Reshaping a nanobody against an acyl carrier protein

The surface in question is a mostly helical face of an acyl carrier protein from Streptomyces syringium, together with loop residues near the ends of its chain. The binder covering it is a nanobody, a single antibody domain with three variable loops, CDR1 to CDR3. All structures here are computed, and so is every verdict on whether a swap strengthens, weakens or preserves binding.

The target sequence: MSGVYDAVFGVLTGTLAVPAAEVGPQRDLDALHLDSLARAELALTLKELLGVPCSDHDVPATATVGGLAALLDARLADRTRAPGGEAP

The starting binder: EVQLLESGGGLVQPGGSLRLSCAASGRTFSILSMGWFRQAPGKGREFVATIRWSTGTTYYGDSVKGRFTISRDNSKNTAYLQMNSLRAEDTAVYYCAAEVFIYSGGRVIGLKEYWGQGTQVTVSS

A model of the two together, with the target as the first chain:
Amino acid sequence: MSGVYDAVFGVLTGTLAVPAAEVGPQRDLDALHLDSLARAELALTLKELLGVPCSDHDVPATATVGGLAALLDARLADRTRAPGGEAP
Amino acid sequence: EVQLLESGGGLVQPGGSLRLSCAASGRTFSILSMGWFRQAPGKGREFVATIRWSTGTTYYGDSVKGRFTISRDNSKNTAYLQMNSLRAEDTAVYYCAAEVFIYSGGRVIGLKEYWGQGTQVTVSS
Repeated sequence: MSGVYDAVFGVLTGTLAVPAAEVGPQRDLDALHLDSLARAELALTLKELLGVPCSDHDVPATATVGGLAALLDARLADRTRAPGGEAP
Repeated sequence: EVQLLESGGGLVQPGGSLRLSCAASGRTFSILSMGWFRQAPGKGREFVATIRWSTGTTYYGDSVKGRFTISRDNSKNTAYLQMNSLRAEDTAVYYCAAEVFIYSGGRVIGLKEYWGQGTQVTVSS
């Protein structure tokens, strides 16, 4: 299980208070009872936590938890810029 | 906190080889990626190579493709950079860098970037 999935899981179960027993890779966001405002908060929180693009368009009600994690993992992989600024 | 421990640099003749190592240590982390950047005197920092930890997928800068190989050993939290067919223009300080998930209370609380102190590689006849 990747750290990206753990991040999505943590925001769902912490910030958004989704019961952990309800979260799984194949569960869609609608099945977790996340309305559009909650999904927007999910996107914003993941964007800030991971430092990659994530907006309302990335978290439709039909998205699965695993699919969202895979999307964000791919965006982290697509970074073409060097991490950080100056060397020590 | 996480620390990167680098080793493996030195002086080598053109056409020679060196192997760099970078080991991550610390508490409550998992690695997203690890890699190397280099900086020659009077020049900006140049991307060399990176490896995604979960998949083993590798990426290389254009100037080193075909000559350098990055790999990892998950059990040791260590990445390796095998540098073959070295040239004078490869002379630089090589910096290991890692992106690391930091956990607290069983949850990811951040994705942080760490840098090693740098290792001199000198290619000279």

Residues are numbered straight along each chain, without an antibody numbering scheme. Each round swaps binder residues in the current lead, initially the starting binder, and is compared with it.

Does it hurt or help to swap serine 30 to phenylalanine in CDR1, with phenylalanine 101 to histidine and tyrosine 103 to arginine in CDR3? It hurts predicted binding. In the lead, Phe101 rests against the target's Gly3 and Val4, Tyr103 hydrogen-bonds to its Asp6, and Ser30 only grazes Gly3. The variant cannot be placed reliably on the target. Losing those aromatic contacts may matter, but the three swaps cannot be separated.

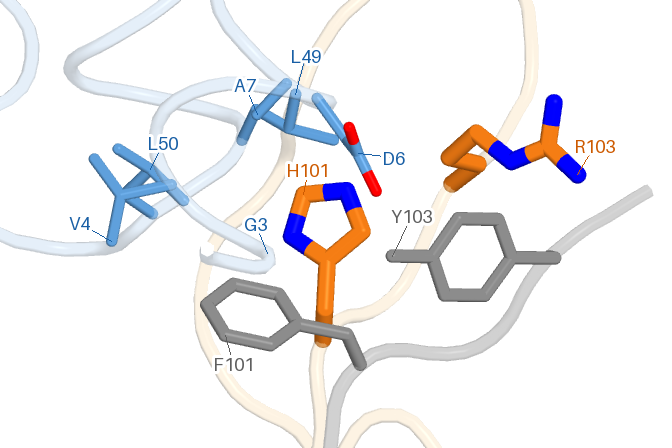
Phenylalanine 101 to histidine and tyrosine 103 to arginine, overlaid on the earlier pose near the target's Gly3, Val4 and Asp6, with old side chains gray, new ones orange and target residues blue. Each close-up shows one of several predicted models, with close polar atoms joined by dashes; the text counts only contacts that most of the models share.

Is it bad news to swap arginine 52 to leucine in CDR2, with valine 108 to leucine and glutamate 113 to tryptophan in CDR3? Yes, predicted binding suffers. Arg52 forms a salt bridge and a backbone hydrogen bond with the target's Asp73, which a leucine side chain cannot do. Val108 lies against the target's Asp6 and Ala7, while Glu113 has no lasting partner. No dependable pose emerges, so the lost charge pair is only a suspect.

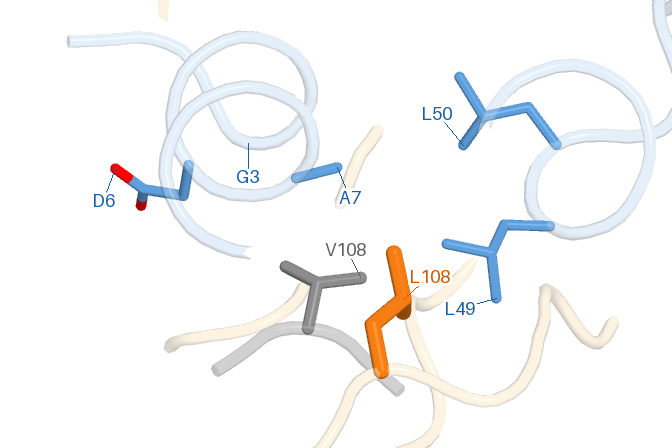
Valine 108 to leucine, near the target's Gly3, Asp6 and Ala7.

Is the interaction likely to be reinforced by tyrosine 103 to alanine alone? No, it is predicted to be badly undermined. Alanine removes both the ring that leans on the target's Asp6 and the hydroxyl that can hydrogen-bond to it, and the binder's placement becomes uncertain. The starting design appears to depend on this side chain.

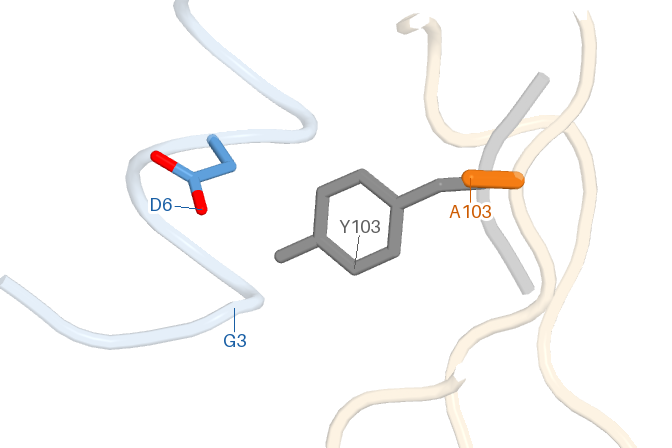
Tyrosine 103 to alanine, beside the target's Gly3 and Asp6.

Would glutamate 113 to tryptophan, on its own, hurt the binder's grip? No, it is expected to improve it, and this variant becomes the current lead. Neither side chain touches the target consistently, so direct contact does not explain the gain. Elsewhere, the binder's Leu111 picks up the target's Leu50, while Arg52 leaves the target's Ala77. The tryptophan may act indirectly, by changing how CDR3 sits.

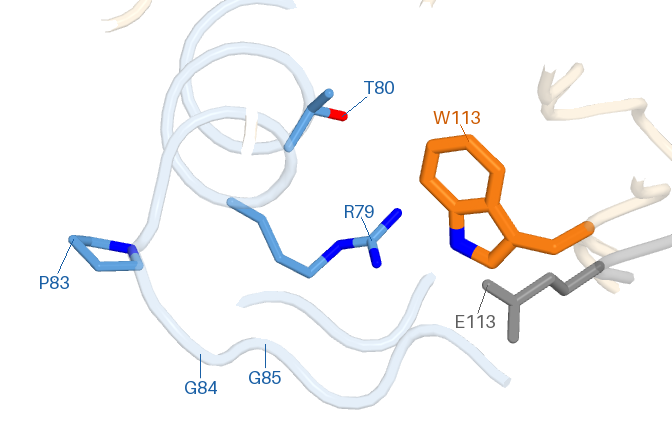
Glutamate 113 to tryptophan, with the target's Arg79, Thr80 and Pro83.

True or false: valine 108 to proline strengthens binding? False; predicted binding is essentially unchanged, and the lead stays. Proline keeps valine's contact with the target's Ala7 but gives up Asp6, and the binder shifts. Its Phe101 trades the target's Val4 for Ala7 and Leu50, and its Tyr103 loses the hydrogen bond to Asp6. Gains and losses seem to cancel.

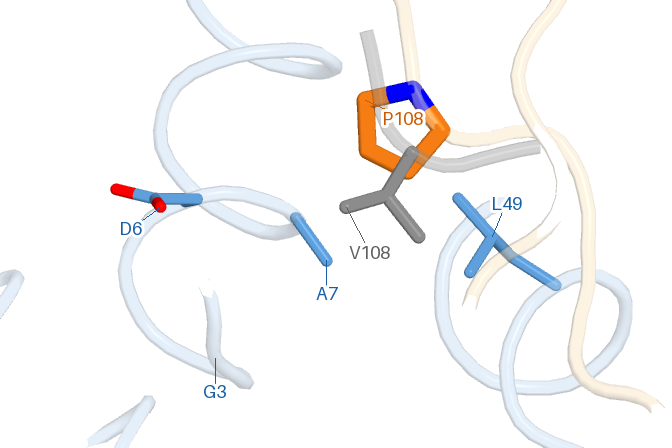
Valine 108 to proline, near the target's Asp6, Ala7 and Leu49.

Do glycine 106 to proline and glycine 110 to aspartate, both in CDR3, hurt or help? They help predicted binding, and both carry forward. Gly106 had no regular partner, whereas Pro106 meets the target's Phe9, as the binder's Arg107 now does too. Position 110 only brushes the target's Leu49, before and after. Proline sits well against aromatic rings, and replacing glycines can stiffen a loop, though neither swap is tested alone.

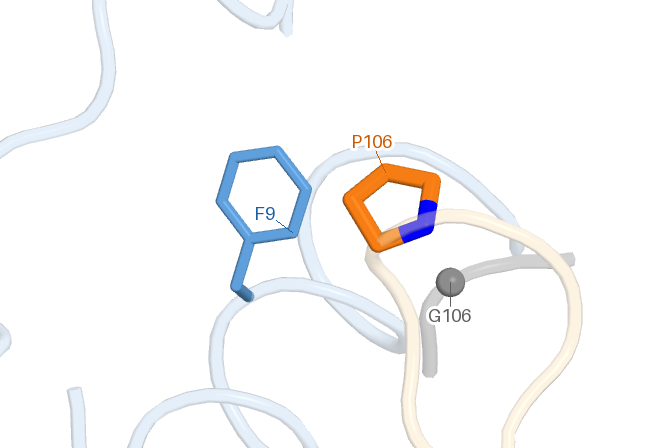
Glycine 106 to proline at the target's Phe9, with the old binder overlaid on the new pose.

Is it bad news to combine serine 30 to glycine, arginine 107 to isoleucine and valine 108 to proline? No, it is good news: predicted binding rises, and all three enter the current lead. The binder shifts. Arg107 had hydrogen-bonded to the target's Thr13, whereas Ile107 settles against Gly14. Pro108 gives up valine's backbone hydrogen bond with the target's Asp6 but nestles among Ala7, Gly10, Val11 and Leu49, a nonpolar patch suited to its ring. Position 30 stays out of contact.

Meanwhile, the binder's Leu32 moves from the target's Leu76 to Gly3 and Val4, and Tyr103 loses its hydrogen bond to Asp6. Proline 108 alone was neutral earlier, so any benefit from it probably depends on its neighbors.

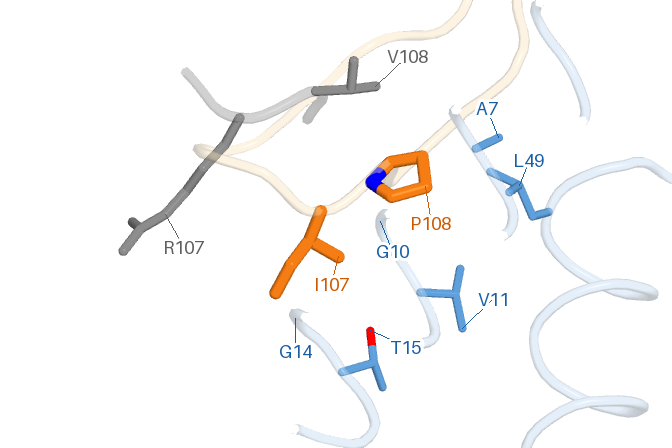
Valine 108 to proline and arginine 107 to isoleucine near the target's Ala7, Val11, Gly14 and Leu49, with the old binder overlaid on the new pose.

Are isoleucine 107 to valine, isoleucine 109 to threonine and leucine 111 to isoleucine likely to reinforce the interaction? No, the prediction is far weaker. All three CDR3 positions keep their target partners: Gly14 for 107, a faint touch of Leu49 for 109, and Leu50 and Leu76 for 111. Some contacts come and go elsewhere, including the loss of Arg52's hydrogen bond to the backbone of the target's Asp73, but they do not clearly explain so large a drop.

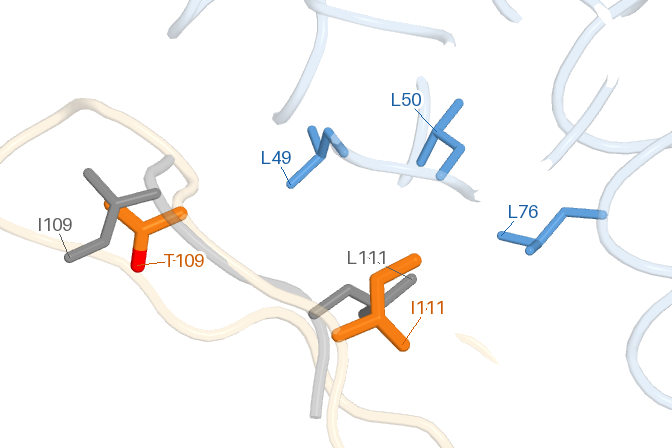
Leucine 111 to isoleucine and isoleucine 109 to threonine, by the target's Leu49, Leu50 and Leu76.

Would leucine 111 to threonine alone hurt the grip? Yes, it is predicted to weaken it greatly. Leucine spans the target's Leu50 and Leu76, while the shorter, more polar threonine merely skims Leu49 and Arg79. The binder's Leu32 also loses the target's Gly3 and Val4. This hydrophobic spot seems to need leucine's reach and greasy surface.

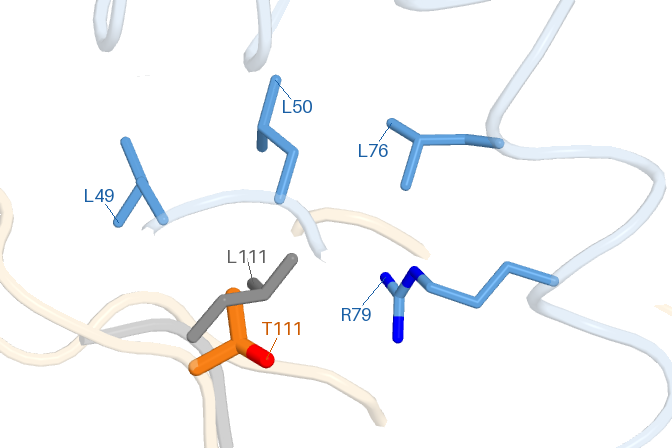
Leucine 111 to threonine, among the target's Leu49, Leu50, Leu76 and Arg79.

True or false: phenylalanine 101 to glycine, proline 106 to serine and leucine 111 to isoleucine together strengthen binding? False; predicted binding gets much weaker, and no trustworthy pose remains. In the lead, Phe101 lies among the target's Gly3, Val4, Ala7, Leu49 and Leu50, and glycine would leave that space empty. Pro106 by now only grazes the target's Gly10. The missing ring is a plausible cause, though Leu111 changes too.

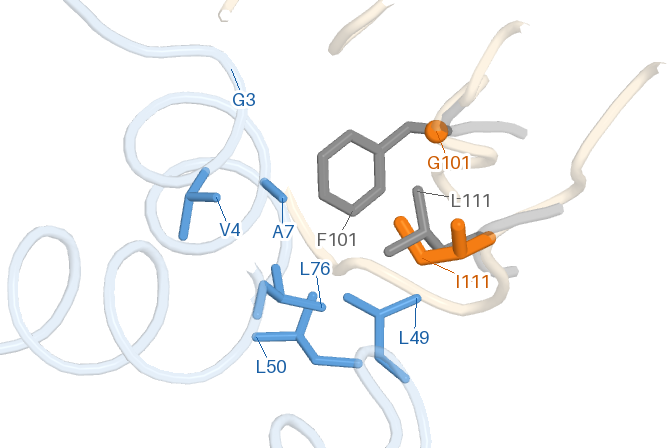
Phenylalanine 101 to glycine and leucine 111 to isoleucine, overlaid on the earlier pose near the target's Val4, Ala7, Leu50 and Leu76.

Does it hurt or help to swap leucine 32 to threonine in CDR1, with glutamate 99 to tyrosine and proline 108 to tryptophan in CDR3? It hurts badly in the prediction, and the binder's position is left unresolved. Leu32 had covered the target's Gly3 and Val4, while Glu99 hardly reached its Leu76. Tryptophan may be too bulky for proline's niche by the target's Ala7 and Val11, but any of the three could contribute.

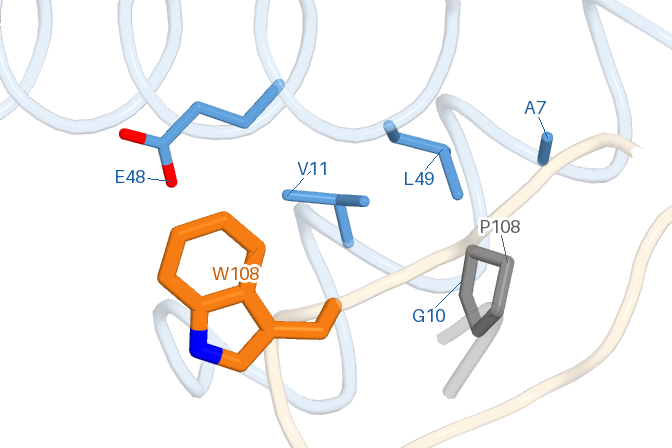
Proline 108 to tryptophan, overlaid on the earlier pose near the target's Ala7, Gly10, Val11 and Leu49.

Are threonine 55 to serine, in CDR2, and tyrosine 103 to lysine bad news? Yes, modelled binding suffers. Thr55 touches the target's Ser2, and Tyr103 lightly brushes Gly3, Asp6 and Ala7; neither replacement keeps a regular contact. Lysine forms no salt bridge with Asp6, despite the opposite charge. The binder's Leu32 and Phe101 also lose the target's Val4, suggesting that this edge loosens.

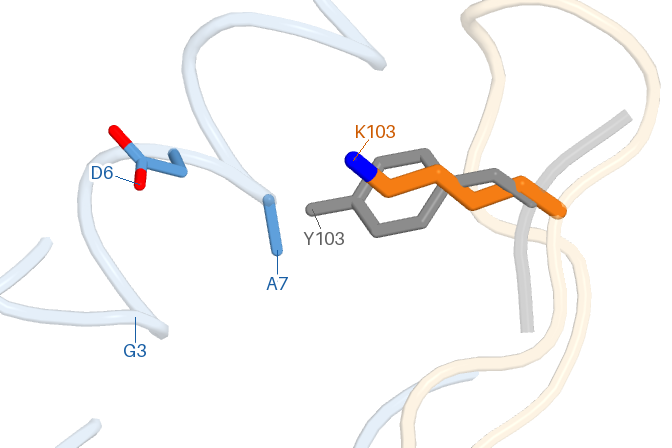
Tyrosine 103 to lysine, near the target's Gly3, Asp6 and Ala7.

Is the interaction likely to be reinforced by phenylalanine 101 to isoleucine, leucine 111 to isoleucine and tryptophan 113 to tyrosine? No, it is expected to be severely undermined, with no reliable pose. In the lead, Trp113 now lies against the target's Thr80 and Pro88, while Phe101 and Leu111 share its Leu50. The replacements are all fairly hydrophobic, so shape and size probably matter as well.

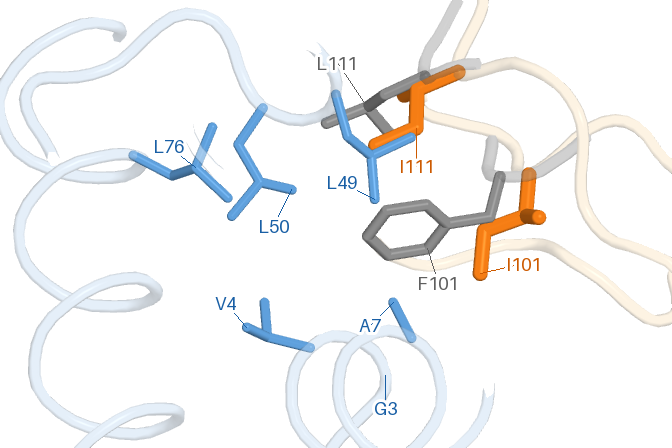
Phenylalanine 101 and leucine 111 each to isoleucine, overlaid on the earlier pose near the target's Val4, Leu49, Leu50 and Leu76.

Would tyrosine 103 to arginine with isoleucine 107 to valine hurt the grip? No, predicted binding holds about steady, and the lead is kept. Arginine brushes the target's Asp6 and Ala7 much as tyrosine did, and valine still meets Gly14. Tyr103 seems less important now that its hydrogen bond is gone. Valine's tolerance here also points toward positions 109 and 111 for the drop in the eighth round.

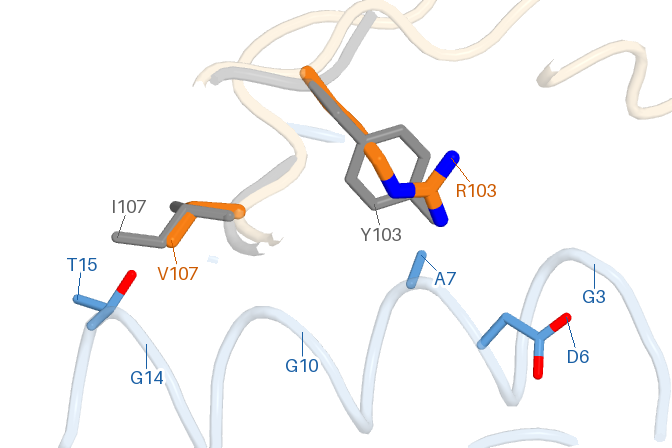
Isoleucine 107 to valine and tyrosine 103 to arginine, along the target's Asp6, Ala7, Gly10 and Gly14.

True or false: arginine 52 to tyrosine, glutamate 99 to glycine and phenylalanine 101 to alanine strengthen binding? False; predicted binding falls sharply, and the complex cannot be modelled convincingly. Tyrosine cannot replace Arg52's salt bridge with the target's Asp73, and alanine keeps little of Phe101's nonpolar surface. Glu99 had little contact to lose. Either of the larger losses might be enough.

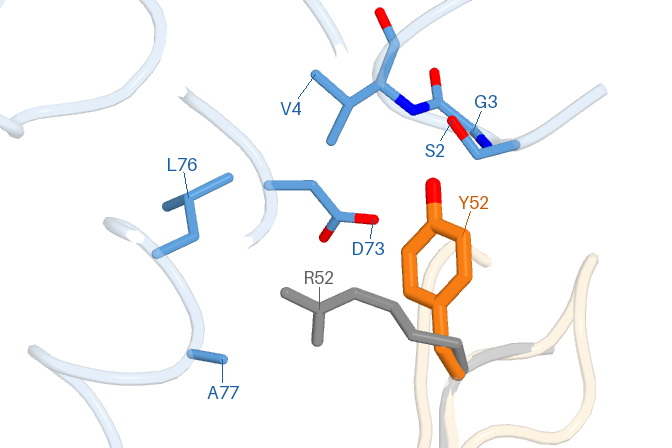
Arginine 52 to tyrosine, overlaid on the earlier pose near the target's Asp73, Leu76 and Ala77.

Do phenylalanine 101 to serine and tyrosine 103 to methionine hurt or help? They hurt predicted binding heavily, leaving the pose uncertain. Small, polar serine is a poor match for the target's Val4, Leu49 and Leu50. Since Tyr103 makes only glancing contact in this lead, losing Phe101 is the likelier cause.

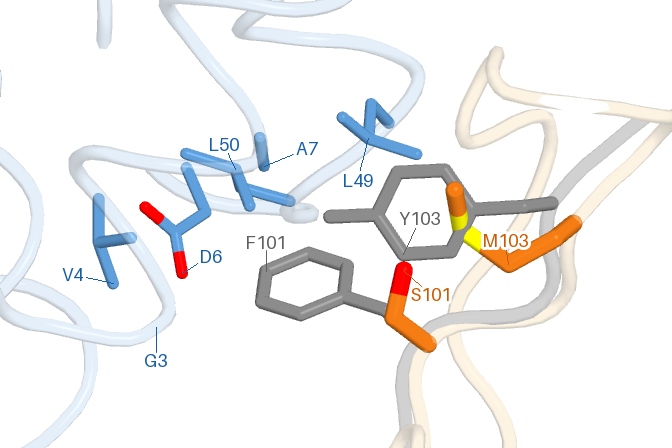
Phenylalanine 101 to serine and tyrosine 103 to methionine, overlaid on the earlier pose near the target's Val4, Asp6, Leu49 and Leu50.

The best design overall comes from the seventh round. It carries Gly30, Pro106, Ile107, Pro108, Asp110 and Trp113, has a confidently modelled interface, and is predicted to bind far better than the start.

Its sequence: EVQLLESGGGLVQPGGSLRLSCAASGRTFGILSMGWFRQAPGKGREFVATIRWSTGTTYYGDSVKGRFTISRDNSKNTAYLQMNSLRAEDTAVYYCAAEVFIYSGPIPIDLKWYWGQGTQVTVSS

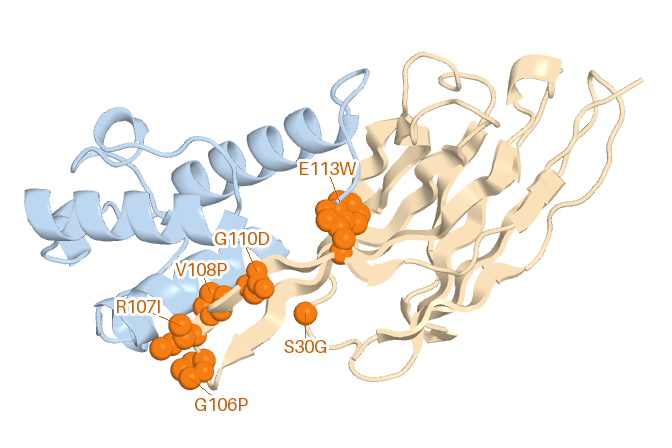
The final complex, with the target pale blue, the binder pale orange and side chains that differ from the start as orange spheres.

What does this target want from a binder? The predictions favor close nonpolar contact, mostly from CDR3: leucine at 111 against the target's Leu50 and Leu76, and phenylalanine at 101 among its Val4, Ala7, Leu49 and Leu50. Every variant lacking either fares worse, although only position 111 is changed alone. They also favor a compact proline at 108 by the target's Val11, together with isoleucine or valine at 107 over its Gly14.

Around that core, the favored design keeps Leu32 on the target's Gly3 and Val4, Trp113 by its Thr80 and Pro88, and a positively charged Arg52 paired with its Asp73. The predictions argue against small or polar residues at 101 and 111 and, less firmly, against isoleucine at either, bulk at 108 or losing the charge at 52. Position 103 appears to need its tyrosine in the starting pose but tolerates arginine later, so each swap is best judged in the design that will carry it.